# Fitting a minibinder to a YdhG-like protein

How can a small helical protein meet a surface where aromatic rings and methionines sit beside charged groups and exposed backbone? That was the problem posed by our target, a YdhG-like domain-containing protein from Microbacterium.

Here is the target: MGTIDDYLTDLDAADRAVIDRVYAIATEEVPDAEQGKGYGMPALVLAGKPLLSVMRAKKHIGVYPFSPEAVAAVAGLLDGHPDISVDKGTIRFQPEHPLPEDAVRALVRARVAQIDAA

And here is the 65-residue starting binder, our first lead: MNKKELRLRFSIFLDLTGMKPSDKETKKRVKEFLKLVKKIDPSEEDVLKAFRKVFPKEFRELFGQ

Co-folded model of the target and the binder:
């Protein structure tokens, strides 16, 4: 059982569904990613580096690609979404208004490119 | 852990816990946290121990401890 699988087991069904969706899209985009930890949190890991963590925060679902640069790269795709906000290294959304699939793919691609360049 | 990684990790903790950087109590605890991790190259374990000590309620909520 992986770190993300263990985390998902403890979530409310609504949170589990929207978080699982983001991880499913990311895994489709990066099939070589494995479950592990980034900064002590359950995360997808690629080439020994943290790729993506998605977790229930107190007031939102948090999306953490471990890269403020990756967040900045996709911020324009999120403009005009009233319940989605962006900060350095963080994307926030609500279960009722999940991230667009294209934004998730672009985010993961940006982080993969950063990991590959390292 | 270099300073860039430490800042990013800390910002994620604040986001997950709903603590605001502008809040006076949060600022006080941030200063305490930084004093504990002022080693030349703090390890993951050093950072987690400091977080548990300074933010014990929030640590328990995130990590079940």
């Amino acid at each position: 059982m992986g770190t993300i699988d263990d985390y998902l087991t403890d979530l409310d069904a609504a949170d589990r569904a929207v978080i699982d969706r983001v991880y499913a899209i990311a895994t489709e985009e990066v099939p070589d990613a494995e479950q592990g930890k980034g900064y002590g949190m359950p995360a997808l890991v690629l080439a020994g580096k943290p790729l993506l963590s998605v977790m229930r925060a107190k007031k939102h679902i948090g999306v953490y690609p471990f890269s403020p640069e990756a967040v900045a790269a996709v911020a324009g795709l999120l403009d005009g979404h009233p319940d989605i906000s962006v900060d350095k290294g963080t994307i926030r959304f609500q279960p009722e208004h999940p991230l667009p699939e294209d934004a998730v793919r672009a985010l993961v691609r940006a982080r993969v490119a950063q990991i590959d360049a390292a | 852990m270099n300073k860039k990684e430490l800042r990013l990790r800390f910002s994620i903790f604040l986001d997950l816990t709903g603590m605001k950087p502008s809040d006076k109590e949060t600022k006080k605890r941030v200063k305490e946290f930084l004093k504990l991790v002022k080693k030349i190259d703090p390890s993951e374990e050093d950072v987690l121990k400091a977080f548990r000590k300074v933010f014990p309620k929030e640590f328990r909520e995130l990590f079940g401890q």

The structures and binding effects I'll describe were all model predictions, and experiments might tell another story. The binder's first helix lay across the target's loops and strands, with helices 3 and 4 alongside. Each candidate was made from the current lead, and only improvements were carried forward.

## 1. Glutamine in place of Asp15

Binder Asp15, in helix 1, hydrogen-bonded to target His60 and Tyr64 and formed a salt bridge with Arg92. If glutamine were put there, binding would probably be severely compromised. No reliable bound arrangement emerged, perhaps because a longer, neutral amide could not replace the carboxylate.

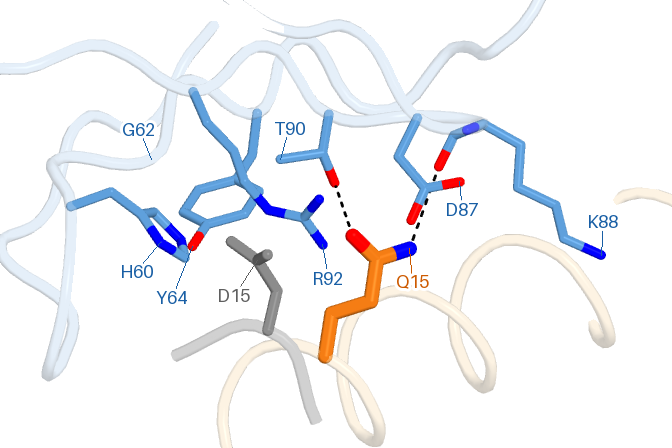
Glutamine (orange) in place of Asp15 (gray), with target residues in blue, including His60, Tyr64 and Arg92. Dashes in these pictures mark polar contacts in a single prediction; the description keeps to bonds found in a majority of the models.

## 2. Glutamine in place of Ile12, asparagine in place of Asp15

A turn from Asp15 and its polar network, Ile12 rested against target Tyr39, Met41 and Tyr64. As for this pair, the binder ended up with far worse predicted binding. Its placement became uncertain; lost charge, lost hydrophobic packing or both could have been responsible.

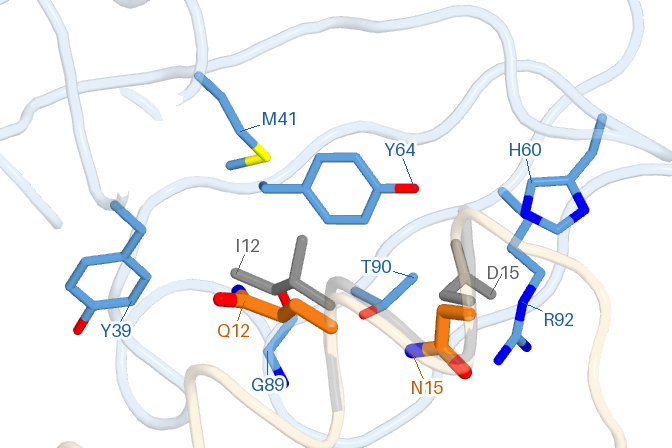
Gln12 and Asn15, overlaid on the earlier pose, with target Tyr39, Met41, Tyr64 and Arg92.

## 3. Histidine in place of Glu44, aspartate in place of Glu61

Glu44, in helix 3, touched target Tyr39 and hydrogen-bonded to the Gly40 backbone; binder Glu61, in helix 4, had no lasting contact. This candidate's modelled grip neither tightened nor loosened. His44 only grazed Tyr39 and binder Phe63 left Gly40, suggesting that the lost contacts were dispensable here.

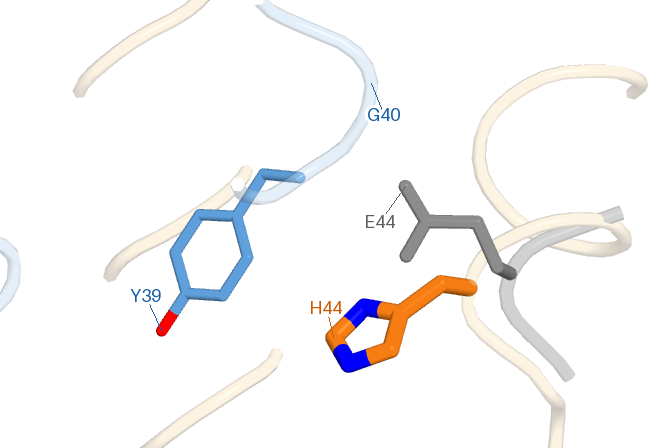
Histidine in place of Glu44, with target Tyr39 and Gly40.

## 4. Valine in place of both Leu16 and Thr17

In helix 1, Leu16 contacted target Met41, Met55, Ala57 and Tyr64 and shared a backbone hydrogen bond with Lys58, which binder Thr17 brushed. If both mutations were made, binding would probably be improved, so this became the current lead. Val16 retained only Tyr64, and Val17 still brushed Lys58. The contacts did not explain the gain, and neither mutation could be credited alone.

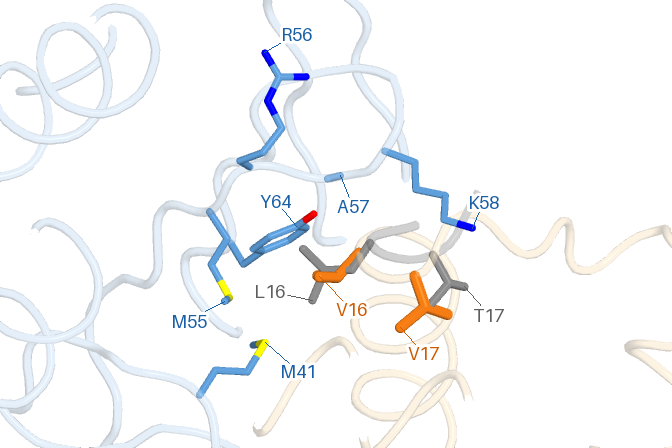
Valines at 16 and 17, with target Met41, Met55, Lys58 and Tyr64.

## 5. Valine in place of Phe63

Phe63, in helix 4, now covered target Gly40 and Met41. As for valine, the binder ended up binding worse in the prediction. Val63 made no lasting contact, presumably lacking the ring's reach, and hydrogen bonds gained elsewhere did not compensate.

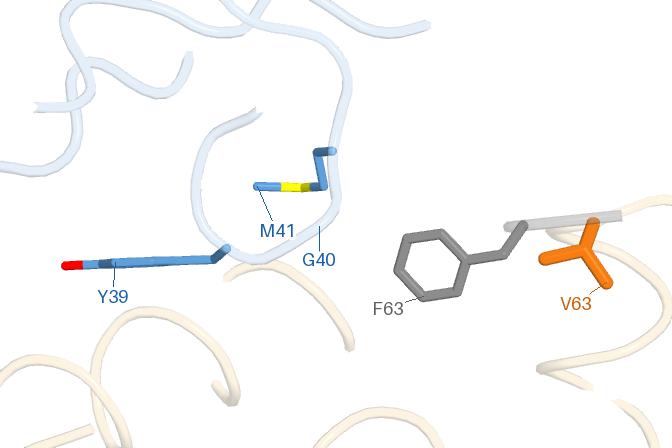
Valine in place of Phe63, with target Tyr39, Gly40 and Met41.

## 6. Isoleucine in place of Glu44

In the current lead, Glu44 leaned on target Tyr39. The isoleucine candidate's computed grip loosened. Ile44 lost touch with the target, and binder Phe63 left target Met41. Since histidine had been tolerated, this position may have preferred polarity.

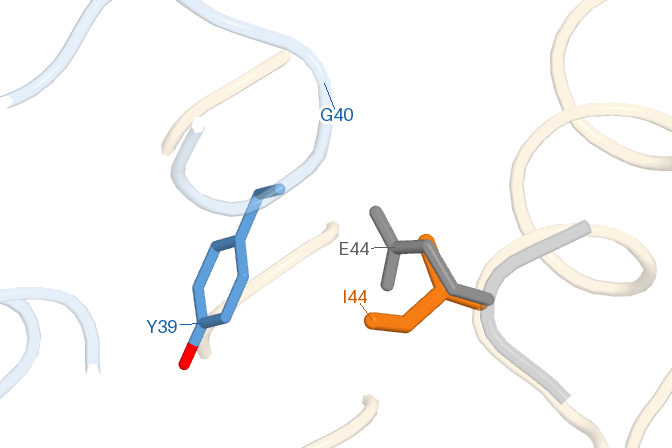
Isoleucine in place of Glu44, with target Tyr39 and Gly40.

## 7. Lysine in place of Arg9, threonine in place of Val16

Along helix 1, Arg9 lay against target Tyr39, and Val16 against target Tyr64. If these mutations were made, binding would probably be badly compromised. Yet Lys9 hydrogen-bonded to the Tyr39 backbone, and Thr16 to target Tyr64 and the Lys58 backbone. Burying a hydroxyl may have cost more than it returned, though lysine could also have contributed.

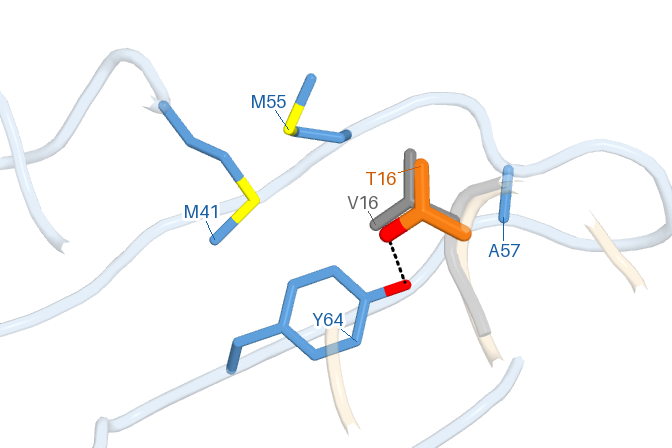
Threonine in place of Val16, with target Met41, Met55, Ala57 and Tyr64.

## 8. Valine in place of Leu6

Leu6, in helix 1, had no persistent target contact. With valine, the binder ended up with better predicted binding and became the current lead. Val6 also stayed off the target, so the effect was presumably indirect, perhaps through the binder's own packing.

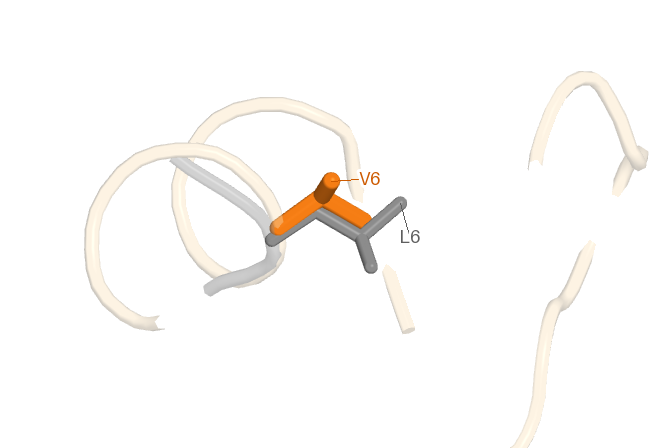
Valine in place of Leu6, with no target residue near enough to draw.

## 9. Isoleucine in place of Leu48

Leu48, in helix 3, skimmed target Tyr39 and Gly40. This candidate's predicted grip loosened sharply. Ile48 lost those light contacts, while binder Ile12 gained target Phe66. Such small shifts hardly explained the drop; branching near the backbone may have disturbed the helix.

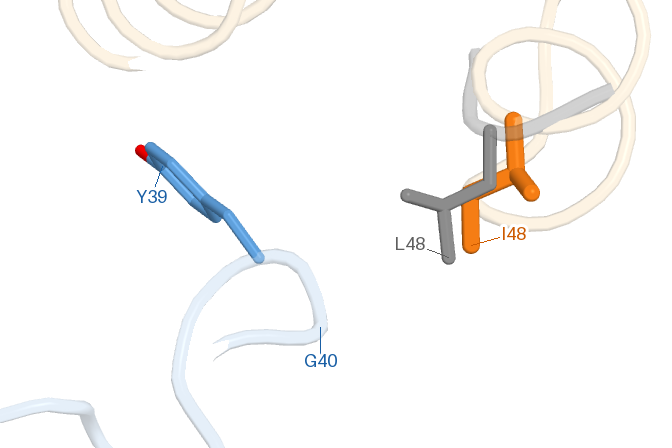
Isoleucine in place of Leu48, with target Tyr39 and Gly40.

## 10. Isoleucine in place of Leu8

Leu8, in helix 1, nestled among target Tyr39, Phe66 and Pro68. If isoleucine were substituted, binding would probably be greatly weakened. Ile8 kept Phe66 and Pro68, but both it and binder Ile12 lost Tyr39. With hydrophobicity nearly unchanged, shape seemed to matter.

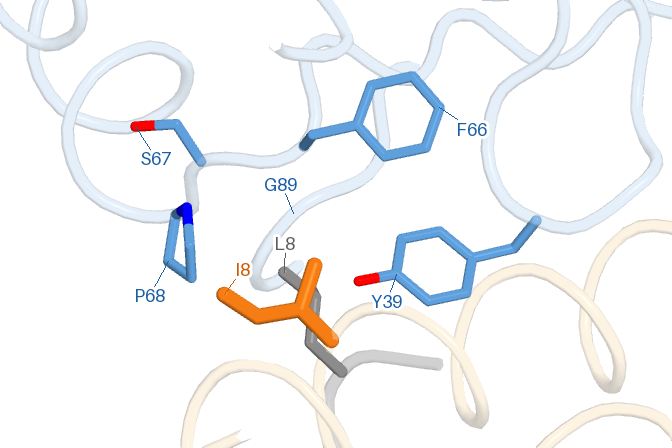
Isoleucine in place of Leu8, with target Tyr39, Phe66 and Pro68.

## 11. Arginine in place of Ser11, valine in place of Leu48

Ser11, in helix 1, just reached target Lys88, while Leu48 skimmed target Tyr39 and Gly40. As for this pair, computed binding ended up far worse. Arg11 lay along Lys88 and formed a salt bridge with target Asp87, but Val48 lost contact. Branching at 48 was again a suspect, though arginine was never tested alone.

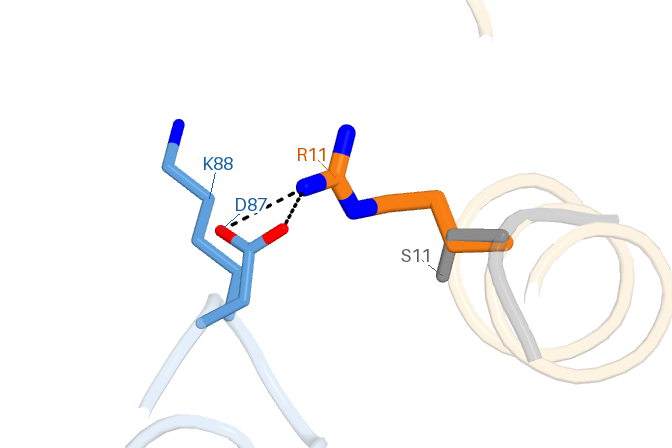
Arginine in place of Ser11, with target Asp87 and Lys88.

## 12. Aspartate in place of Glu44

By now Glu44 only grazed target Tyr39. The aspartate candidate's modelled grip stayed about the same, and the current lead stood. Asp44 grazed Tyr39 too, consistent with a peripheral position accepting various polar residues.

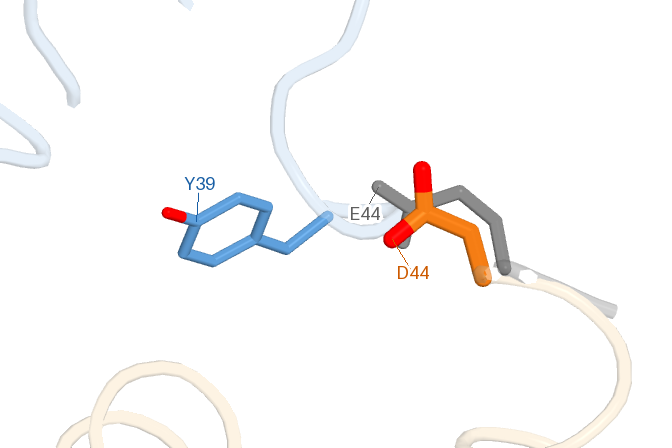
Aspartate in place of Glu44, with target Tyr39.

## 13. Tyrosine in place of Arg9

Arg9 still rested on target Tyr39. If tyrosine took its place, binding would probably be compromised. Tyr9 kept that contact and added a hydrogen bond to the Tyr39 backbone, so the contacts left the loss unexplained. A rigid ring may have fitted less comfortably than a flexible chain.

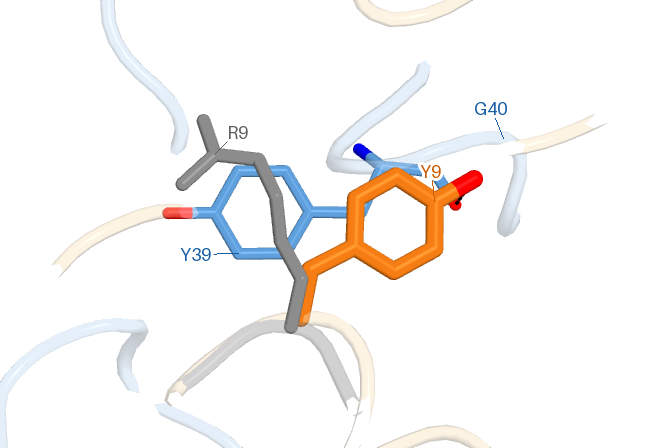
Tyrosine in place of Arg9, with target Tyr39 and Gly40.

## 14. Valine in place of Ile12, glutamate in place of Asp15

Ile12 touched target Tyr39, Met41 and Tyr64, while Asp15 engaged target His60, Tyr64 and Arg92. As for these mutations, the binder ended up with far weaker predicted binding. It could not be placed reliably. Keeping the charge apparently was not enough: the longer acid, the smaller hydrophobe or both may have spoiled the fit.

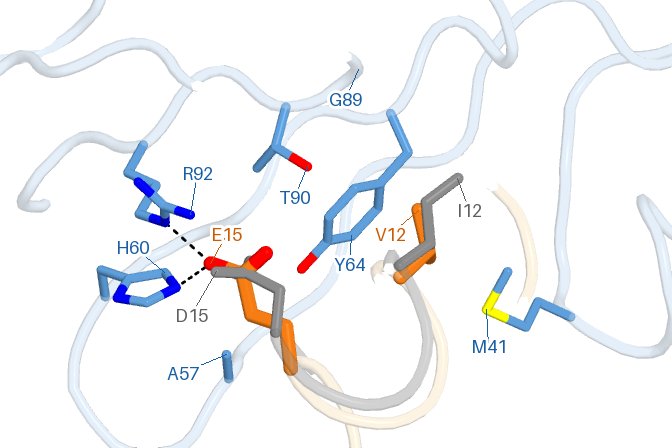
The new Val12 and Glu15, with target Met41, His60, Tyr64 and Arg92.

## 15. Valine in place of Leu8, threonine in place of Arg9

Both original residues touched target Tyr39, and Leu8 also met target Phe66 and Pro68. This candidate's expected grip loosened greatly. Thr9 held on to Tyr39, but binder Val8 and Ile12 lost it. That echoed isoleucine at 8, suggesting that branching near the backbone fitted poorly there, although threonine's share was unknown.

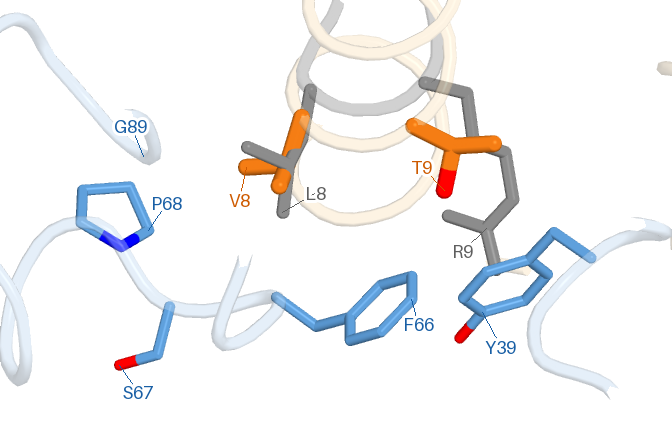
The new Val8 and Thr9, with target Tyr39, Phe66 and Pro68.

## 16. Phenylalanine in place of Leu8, methionine in place of Arg9

Again, Leu8 sat among target Tyr39, Phe66 and Pro68, with binder Arg9 on Tyr39. If these mutations were made, binding would probably be improved, and this became the current lead. Phe8 kept leucine's partners and added target Ser67 and Gly89, while Met9 stayed on Tyr39. The broader ring plausibly covered the loops better, but methionine may also have helped.

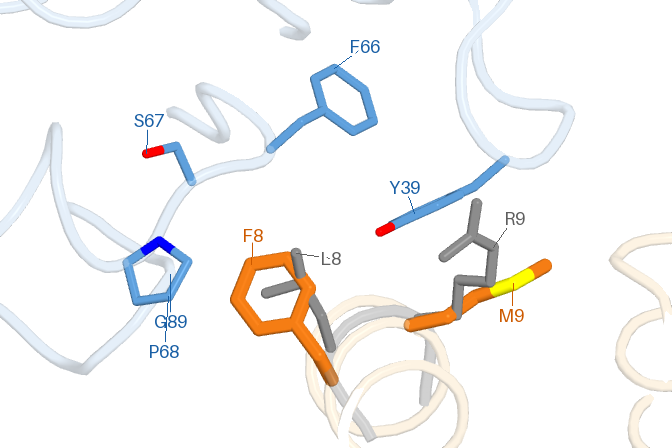
The new Phe8 and Met9, with target Tyr39, Phe66, Ser67, Pro68 and Gly89.

## 17. Leucine in place of Phe8, tyrosine in place of Asp15

Phe8 spanned those loops, and Asp15 still engaged target His60, Tyr64 and Arg92. As for this pair, modelled binding ended up far worse, with no dependable bound arrangement. Leucine had served at 8 before, so the likelier cause was a bulky, neutral ring replacing the carboxylate.

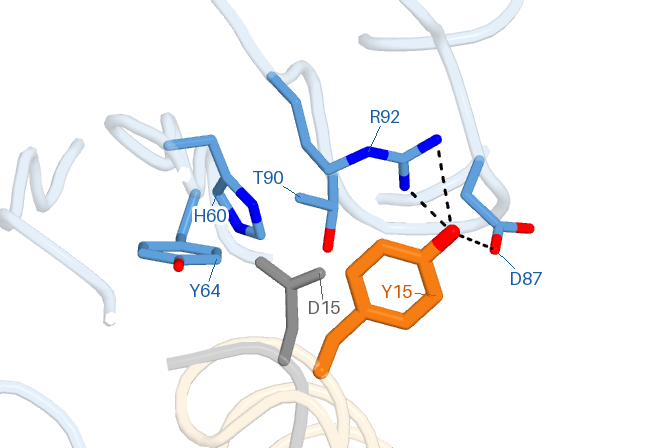
Tyrosine in place of Asp15, with target His60, Tyr64 and Arg92.

## What this target asked of a binder

Candidate 16 was the best overall, predicted to bind far better than the start, with a confidently modelled interface. It carried valines in place of Leu6, Leu16 and Thr17, phenylalanine in place of Leu8, and methionine in place of Arg9.

Here is its sequence: MNKKEVRFMFSIFLDVVGMKPSDKETKKRVKEFLKLVKKIDPSEEDVLKAFRKVFPKEFRELFGQ

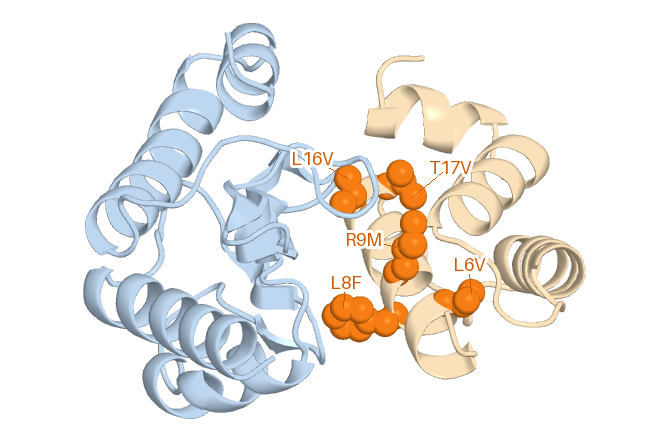
The final complex, with the target pale blue, the binder pale orange and the mutated side chains as orange spheres.

The predictions favored an interface carried by helix 1, with aspartate at 15 facing target His60, Tyr64 and Arg92; every candidate lacking it fared far worse. Around it they favored nonpolar binder residues: Phe8 across the target's loops, flexible Met9 on target Tyr39, Ile12 and Phe13 over target Tyr39 and Met41, and Val16 against target Tyr64. Binder Leu62 and Phe63 added cover over target Met41. Further out, the preferences were valine at 6, a polar residue at 44 and leucine at 48.

The predictions argued against isoleucine or valine at 8 and 48, tyrosine at 9, isoleucine at 44, valine at 63 and, less certainly, polar residues at 12 and 16. Extra hydrogen bonds or salt bridges did not guarantee better predicted binding.